The binding site on this translation initiation factor from the Terrabacteria group poses a problem of mixed chemistry. It is largely helical, with leucines lying among arginines, a glutamate and small polar residues, so a binder has to cover nonpolar surface without leaving buried charges unpaired. The binder here is a nanobody (VHH), numbered sequentially rather than by an antibody scheme. All structures are predicted, and every binding outcome is computed from them rather than measured.

Target sequence: MKRSRWTDRRVVYSTDPEPEPPCPTCGQRPCVCQASSPPPSEQTVRIGIERKHRRGKTVTVISGLRLPVAELRQLGKSLRRLCGAGGTVKKGVIEVQGDHRERIAQTLRERGYRVKVIQS

Starting nanobody: QVQLVESGGGLVQAGGSLRLSCAASRRDVVIISMAWFRQAPGKEREFVAKINFIFNYLTYGDSVKGRFTISRDNAEYLVYLQMDSLKPEDTAVYYCAAKAFSTRYPSGKPETYWGQGTQVTVSS

This is the structural model for those sequences.
Amino acid sequence: MKRSRWTDRRVVYSTDPEPEPPCPTCGQRPCVCQASSPPPSEQTVRIGIERKHRRGKTVTVISGLRLPVAELRQLGKSLRRLCGAGGTVKKGVIEVQGDHRERIAQTLRERGYRVKVIQS
Amino acid sequence: QVQLVESGGGLVQAGGSLRLSCAASRRDVVIISMAWFRQAPGKEREFVAKINFIFNYLTYGDSVKGRFTISRDNAEYLVYLQMDSLKPEDTAVYYCAAKAFSTRYPSGKPETYWGQGTQVTVSS
């Protein structure tokens, strides 16, 4: 359906294949994340630090969140804004540049999550 | 710092509706939630509604569930309280509150900021 290929609004219906590995949140094939996520009080979230490069850059890493991918991405965006820092969301893990363990822990605990802060 | 300005209060007949607004101006903070409280003469301050910006959830006090709706403007820290099916018991000074973290101090607990309040009076 490309009469002329040169347009910025020609939308190809999904170019991404379906994910082949088990869903990182539910662990099932096929994914069953349309079922509701556990409430925060039934999730244990770990917050730690990783050093990404020899230059000493630190990254706060948040793992153990059992949320749908869309909600996880939105939370990642909110946490990056909260901390005034860059970051990414990959494979069920949120990364925020810098050491923001305490601020993020307080925010998650207030929502009701059980939070384990990994000291380094 | 957070400055909160409430507006929209006034006199309304029972069964009527009113919409309150709260505009937050902020410097060196990130607001994580905003809420409405109310205080009638001779009573303790009562929680009315809260919106959390990090997790995008709403919370309501039992006495207003189903009648009041909290919402926000998309782009700014501007929060509304739509009050429907108003009763004389809803008569109170309504206060906006915001909870925020400092952008200057990376550690520390969030602080709560309060507006001056706006009077809502519901006549029989």
């Amino acid at each position: 359906m490309k009469r002329s290929r040169w347009t910025d609004r020609r939308v190809v219906y999904s170019t991404d294949p379906e994910p082949e590995p088990p869903c990182p949140t539910c662990g099932q094939r096929p994914c069953v994340c349309q079922a509701s996520s556990p409430p925060p009080s039934e999730q244990t979230v770990r917050i730690g630090i990783e050093r990404k490069h020899r230059r000493g850059k630190t990254v706060t890493v948040i793992s153990g969140l059992r949320l749908p991918v869309a909600e996880l991405r939105q939370l990642g965006k909110s946490l990056r804004r909260l901390c005034g820092a860059g970051g990414t969301v990959k494979k069920g893990v949120i990364e925020v540049q810098g050491d923001h363990r305490e601020r993020i822990a307080q925010t998650l605990r207030e929502r009701g999550y059980r939070v384990k802060v990994i000291q380094s | 710092q957070v400055q909160l300005v409430e507006s929209g209060g006034g006199l309304v007949q029972a069964g009527g509706s009113l919409r309150l607004s709260c505009a937050a101006s902020r410097r060196d903070v990130v607001i994580i939630s905003m809420a409405w409280f109310r205080q009638a003469p001779g009573k303790e301050r009562e929680f009315v509604a809260k919106i959390n910006f990090i997790f995008n959830y709403l919370t309501y006090g039992d006495s207003v569930k189903g009648r009041f709706t909290i919402s926000r403007d998309n782009a700014e820290y501007l929060v509304y309280l739509q009050m429907d099916s108003l009763k004389p018991e809803d008569t109170a000074v309504y206060y906006c509150a915001a909870k925020a973290f400092s952008t200057r101090y990376p550690s520390g607990k969030p602080e709560t900021y309060w507006g001056q309040g706006t009077q809502v009076t519901v006549s029989s």

The starting design engages the target through all three CDR loops. Each candidate is compared with the incumbent, the best design so far, and its substitutions are carried forward only if it ranks higher.

In the computational screen, K99->Y is predicted to weaken binding greatly. Binder K99, in CDR3, forms a salt bridge with target E110, and with tyrosine in its place the nanobody cannot be reliably positioned. The lost positive charge is a likely cause, although the bulky ring may also fit poorly.

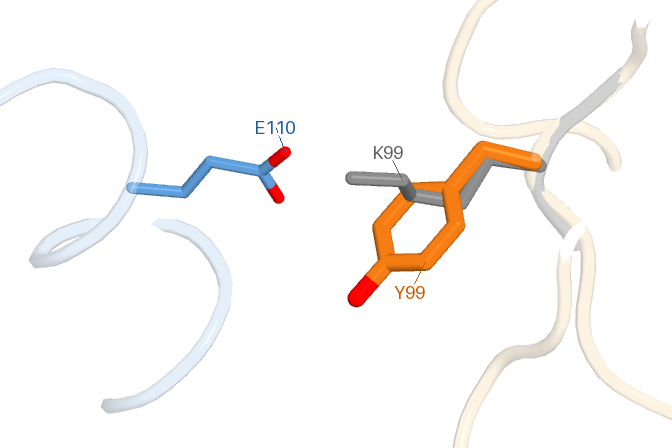
K99->Y is laid onto the incumbent's pose near target E110, with the old side chain gray, the new one orange and the target residue blue. The close-ups each come from a single predicted structure, whose polar contacts are dashed; the text goes by what most predictions agree on, which may be fewer bonds.

Given N52->D/Y105->D/P106->R, binding is expected to improve, and this candidate becomes the incumbent. In CDR3, P106 only grazes target R103, whereas R106 hydrogen-bonds to target H100. Binder D105 keeps the backbone hydrogen bond to target R103, and CDR2 position 52 has no stable contact before or after. Binder K99 and F101 also gain packing against target E110 and Q106, respectively. Arginine's reach and aspartate's charge near a target arginine may both help, but no single substitution can be credited.

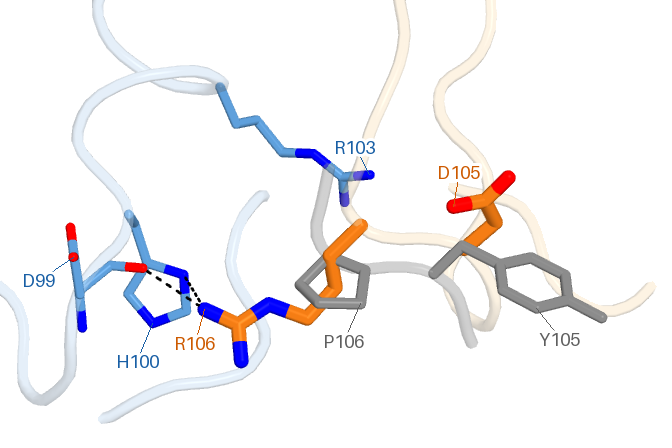
P106->R and Y105->D are shown with target D99, H100 and R103.

The candidate carrying S102->D is predicted to perform like the incumbent and is not retained. Either residue at this CDR3 position makes a backbone hydrogen bond to target R103, which suggests that the contact depends little on the side chain. The added carboxylate finds no salt bridge.

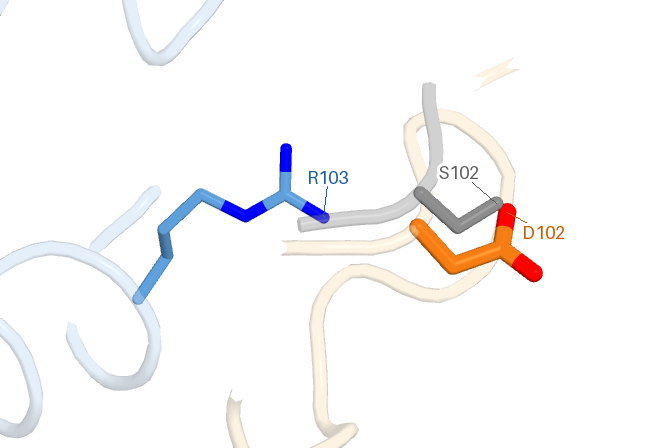
S102->D is shown with target R103.

The computed change in binding for T103->E is a large decrease. Neither residue at this CDR3 position holds a stable contact with the target. The nanobody shifts and its I54 gains packing against target L82, but these contacts do not explain the loss.

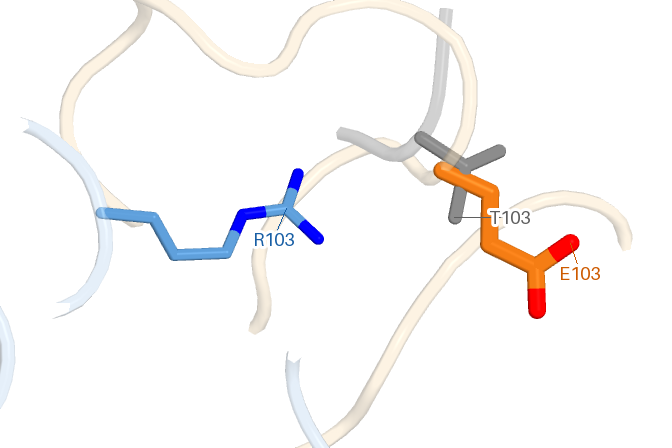
T103->E is shown near target R103, with the incumbent laid onto the new pose.

With F53->R/I54->T/R106->T installed, the nanobody is predicted to be a far inferior binder, and no dependable complex emerges. In the incumbent's CDR2, F53 brushes target S78, while I54 lies against target S78 and T107 and makes a backbone hydrogen bond to S78. Binder R106 supplies the hydrogen bond to target H100. Poorer nonpolar packing, a shorter side chain at 106 and a new positive charge facing an arginine-rich site could each contribute.

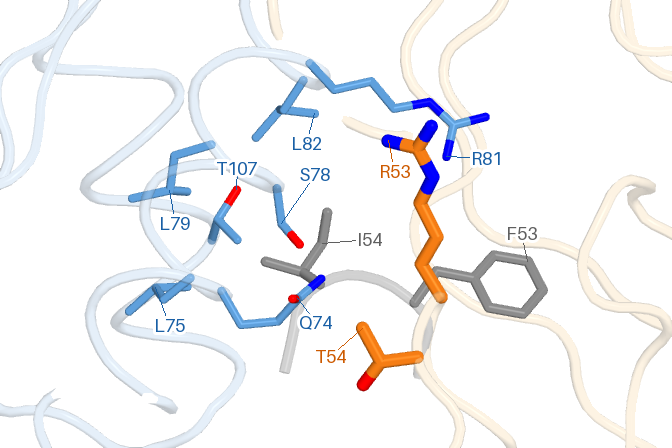
I54->T and F53->R are laid onto the incumbent's pose beside target Q74, L75, S78, L79, R81, L82 and T107.

In the F55->L/T59->S/S102->N variant, predicted recognition of the target is much poorer, with no trustworthy placement. The ring of CDR2 residue F55 sits among target L75, T107, L108, R111 and Y113, and the smaller leucine may underfill this largely nonpolar patch. Binder T59 has no stable contact, and position 102 has already tolerated aspartate. Suspicion therefore falls on F55->L, although it is not tested alone.

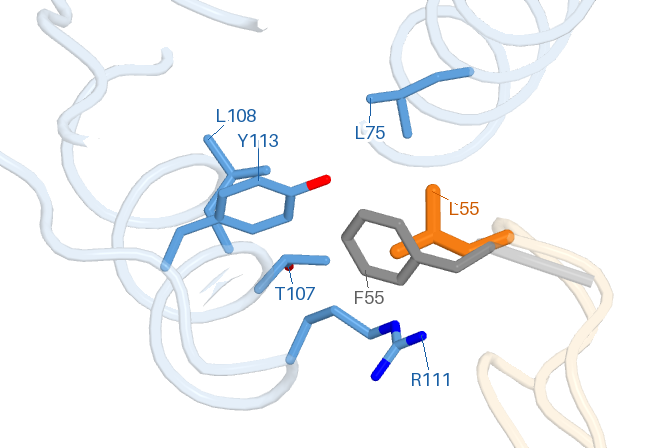
F55->L is laid onto the incumbent's pose among target L75, T107, L108, R111 and Y113.

The screen predicts that V30->Y/T59->Q/D105->Y weakens binding. In CDR1, V30 rests against target L82, and tyrosine extends that contact to target R81. Binder position 59 still has no lasting contact, and position 105 keeps its backbone hydrogen bond to target R103. Elsewhere, binder K109 gains packing with target Q106, but binder F55 and K99 lose theirs with target T107 and E110, respectively. Those losses, or removal of the aspartate's charge, may outweigh the gains.

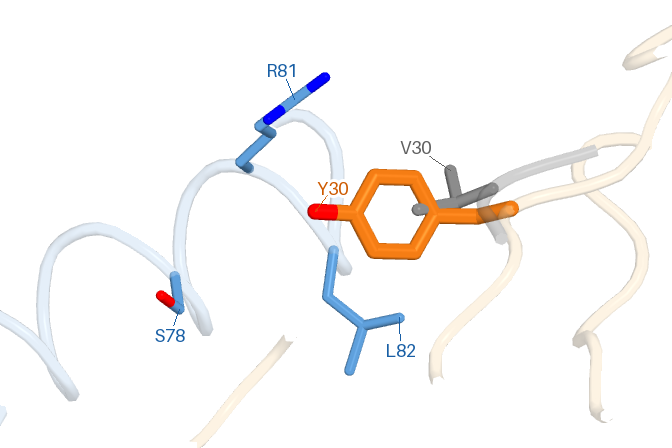
V30->Y is shown with target S78, R81 and L82.

Given F101->G, binding is expected to be sharply diminished. CDR3 residue F101 packs against target L82, R103 and Q106, and the glycine variant has no well-defined bound arrangement. Glycine removes the whole side chain and makes the backbone more flexible, so both surface coverage and loop shape probably suffer.

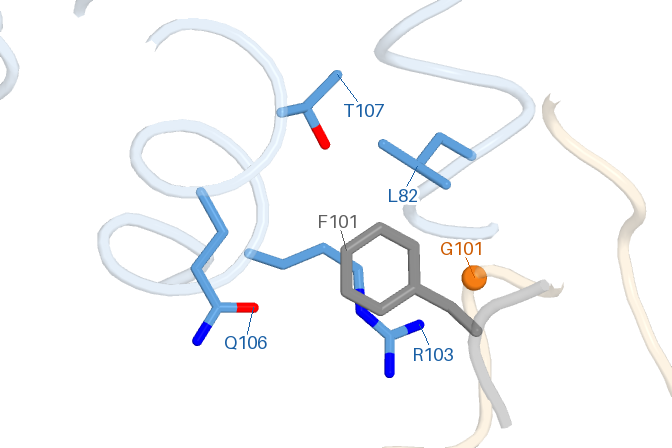
F101->G is laid onto the incumbent's pose beside target L82, R103, Q106 and T107.

The candidate carrying I32->Y is predicted to outperform the incumbent and replaces it. In CDR1, I32 scarcely reaches target L82 and E110, whereas Y32 packs against both and hydrogen-bonds to E110. Tyrosine appears to suit this mixed surface by offering a ring to the leucine and a hydroxyl to the carboxylate. Nearby, binder I54 exchanges target T107 for L82, and binder F101 picks up T107.

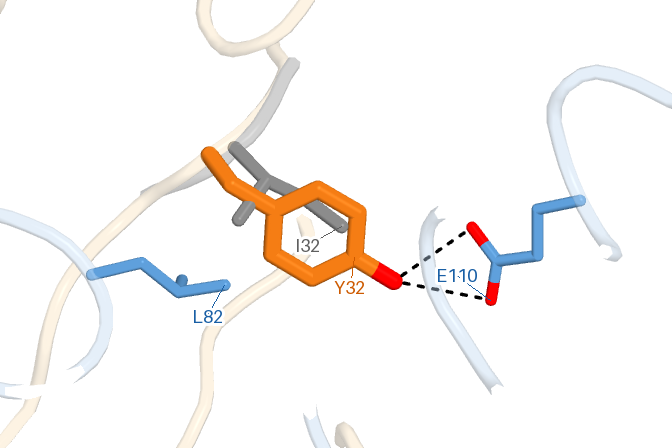
I32->Y is shown with target L82 and E110.

For T103->E on this new incumbent, the computed change in binding is essentially none, and the substitution is not retained. Again the pose moves, and binder position 103 has no stable contact. The contrast with the earlier large loss suggests that binder Y32 makes the interface more tolerant, since it is the only difference between the two backgrounds.

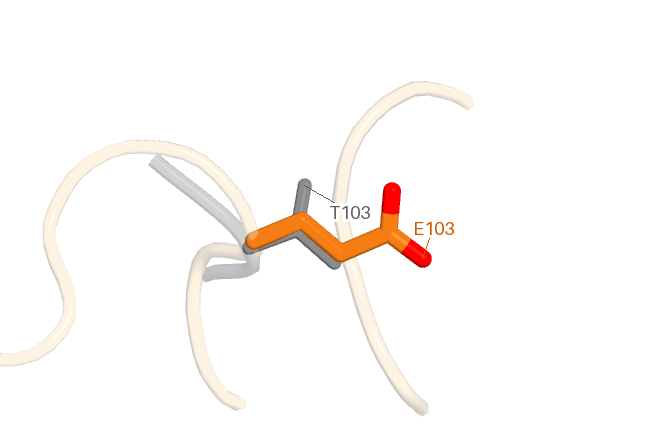
T103->E is shown with no target residue close enough to be drawn.

With Y32->H installed, the nanobody is expected to be an inferior binder. Histidine lies against target T107, giving up the tyrosine's packing with target L82 and E110 and its hydrogen bond to E110. As the nanobody shifts, its K50 forms a salt bridge with target E110, and its I54 takes over target T107 from binder F101. The shorter, more polar ring apparently cannot span the same surface, and the new contacts do not compensate.

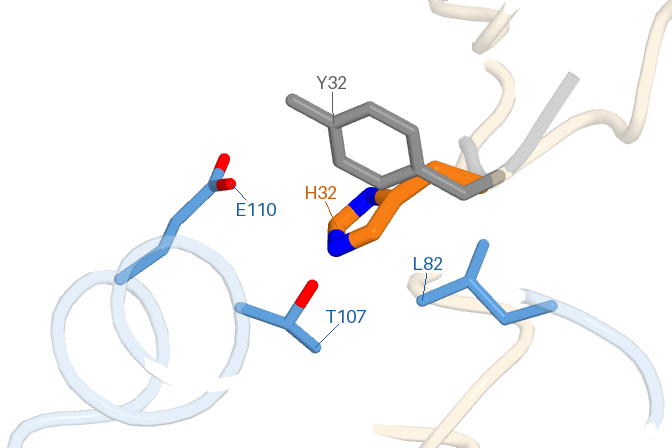
Y32->H is shown with target L82, T107 and E110.

In the L58->M/S102->D/T103->E variant, modelled recognition is much poorer, and the complex cannot be reliably predicted. Binder L58, in CDR2, and T103 have no stable target contact, while S102 makes its backbone hydrogen bond to target R103. These contacts offer little explanation. S102->D alone is neutral on the previous incumbent and T103->E on this one, so the adjacent negative charges may together disturb CDR3, though an effect of the methionine cannot be excluded.

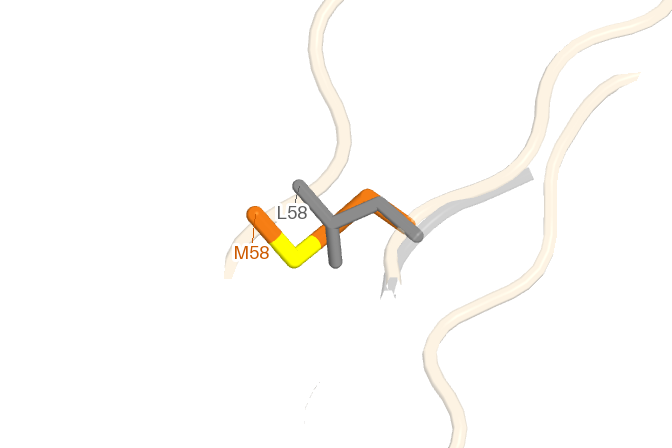
L58->M is laid onto the incumbent's pose, with no target residue near enough to be drawn.

In the screen, Y32->I/Y57->R/R106->P is predicted to weaken binding. Binder I32 loses the hydrogen bond to target E110 and only skims target L82 and R111. Binder R106, which in this incumbent hydrogen-bonds to the backbone of target C83, gives way to a proline that hardly meets target R103. In CDR2, position 57 trades packing against target R111 for a salt bridge with target E71. The shifted pose also pairs binder D52 with target R111 and brings binder I54 against target T107 and R111. The new salt bridges, perhaps weakened by solvent exposure, apparently do not repay the lost contacts.

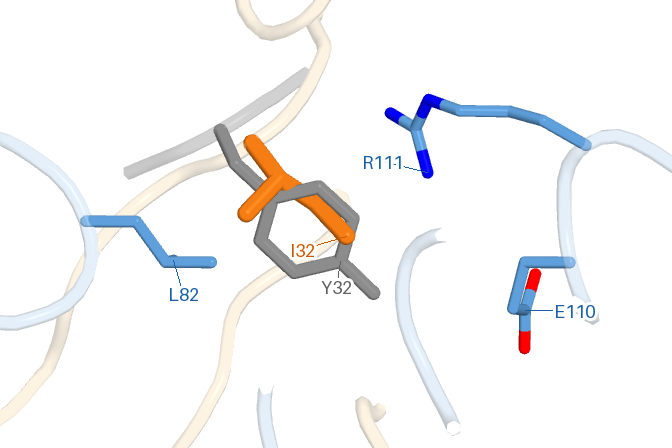
Y32->I is shown with target L82, E110 and R111.

Given K99->N, expected binding is greatly diminished, and no convincing pose remains. Asparagine is short and neutral and cannot reproduce the salt bridge to target E110. Because a small amide and a large aromatic both fare badly here, lysine's charge and reach seem to be what matter.

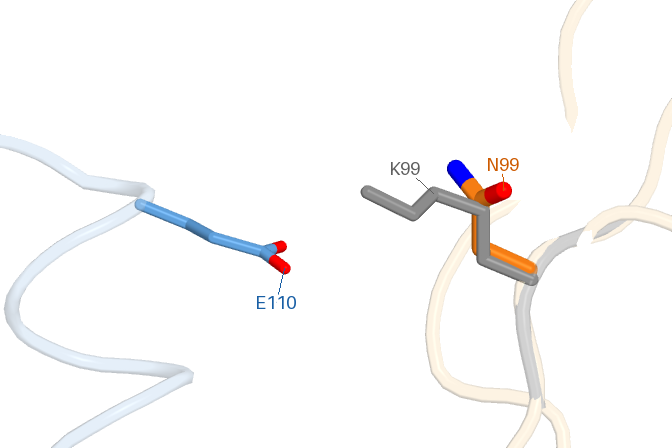
K99->N is laid onto the incumbent's pose near target E110.

The candidate carrying Y32->R/I54->R/D105->S is predicted to underperform the incumbent by a wide margin, and its placement is uncertain. In the incumbent, Y32 covers target L82 and E110, I54 covers target S78 and L82, and D105 now makes only glancing contact with target R103. The arginines probably force charge onto nonpolar surface, and all three substitutions make the binder more positive opposite an already basic site. Their individual effects are unresolved.

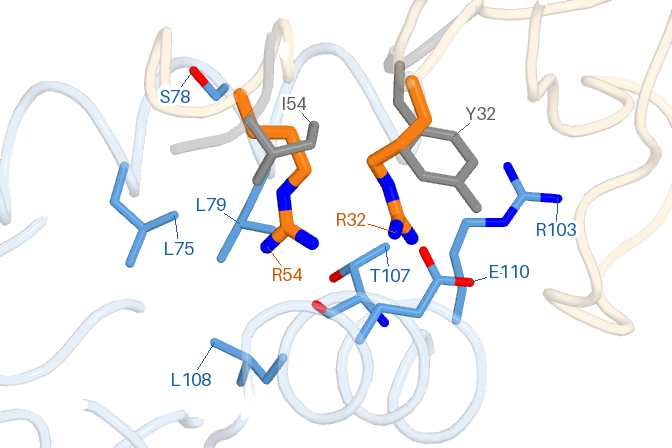
I54->R and Y32->R are laid onto the incumbent's pose with target L75, S78, L79, R103, T107, L108 and E110.

The computed change in binding for I54->V/S102->D/K109->L is a large decrease, with no credible bound pose. Valine shortens the side chain that meets target S78 and L82. In CDR3, aspartate replaces the serine that makes a backbone hydrogen bond to target R103, and leucine replaces a lysine in marginal contact with target Q106. Looser packing and altered loop charge may combine, but the contacts do not account for so large a loss.

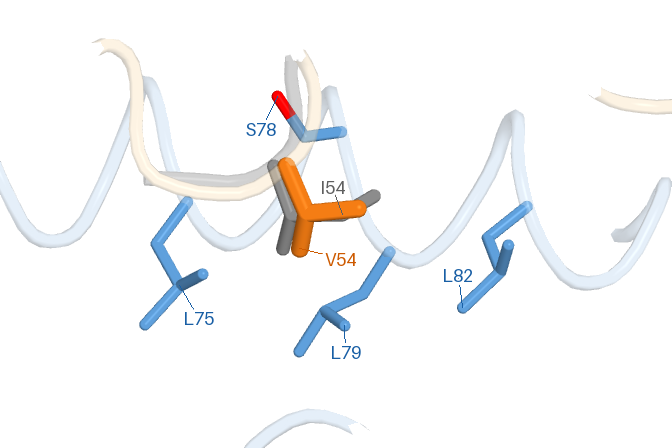
I54->V is laid onto the incumbent's pose beside target L75, S78, L79 and L82.

The best design overall carries I32->Y/N52->D/Y105->D/P106->R. It is predicted to bind far better than the starting nanobody, although confidence in its modelled interface is only moderate.

Final nanobody: QVQLVESGGGLVQAGGSLRLSCAASRRDVVIYSMAWFRQAPGKEREFVAKIDFIFNYLTYGDSVKGRFTISRDNAEYLVYLQMDSLKPEDTAVYYCAAKAFSTRDRSGKPETYWGQGTQVTVSS

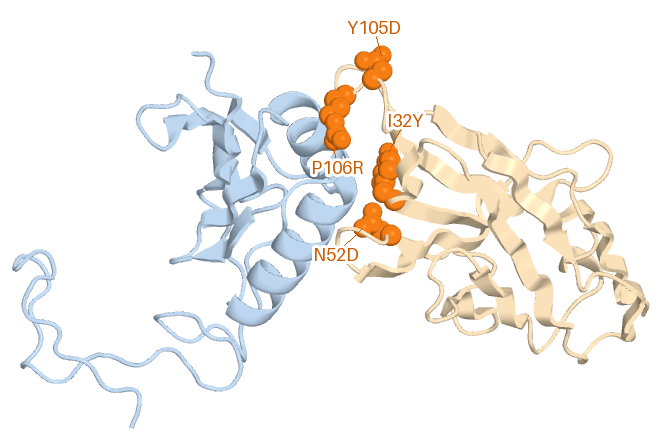
The final complex is shown with the target pale blue, the binder pale orange and the side chains that differ from the start as orange spheres.

The predictions favor a binder that covers this target's leucines with aromatic and aliphatic side chains while giving target E110 polar partners. The clearest evidence, from single substitutions, supports a lysine at binder position 99 to pair with E110, a phenylalanine at 101 against target L82, R103 and T107, and a tyrosine at 32 to span target L82 and E110. Combined substitutions suggest keeping binder F55 in the patch formed by target L75, L108, R111 and Y113, binder I54 against target S78 and L82, and a long hydrogen-bond donor at binder position 106, together with the aspartates at 52 and 105. Binder V30, Y57, S102 and P110, and a salt bridge from framework E76 to target R81, complete the modelled interface.

The predictions disfavor neutralizing binder position 99, shrinking the central aromatic residues, and combinations that put arginines over the leucines or acids at both binder positions 102 and 103. They also favor preserving the central contacts over trading them for extra packing or salt bridges elsewhere.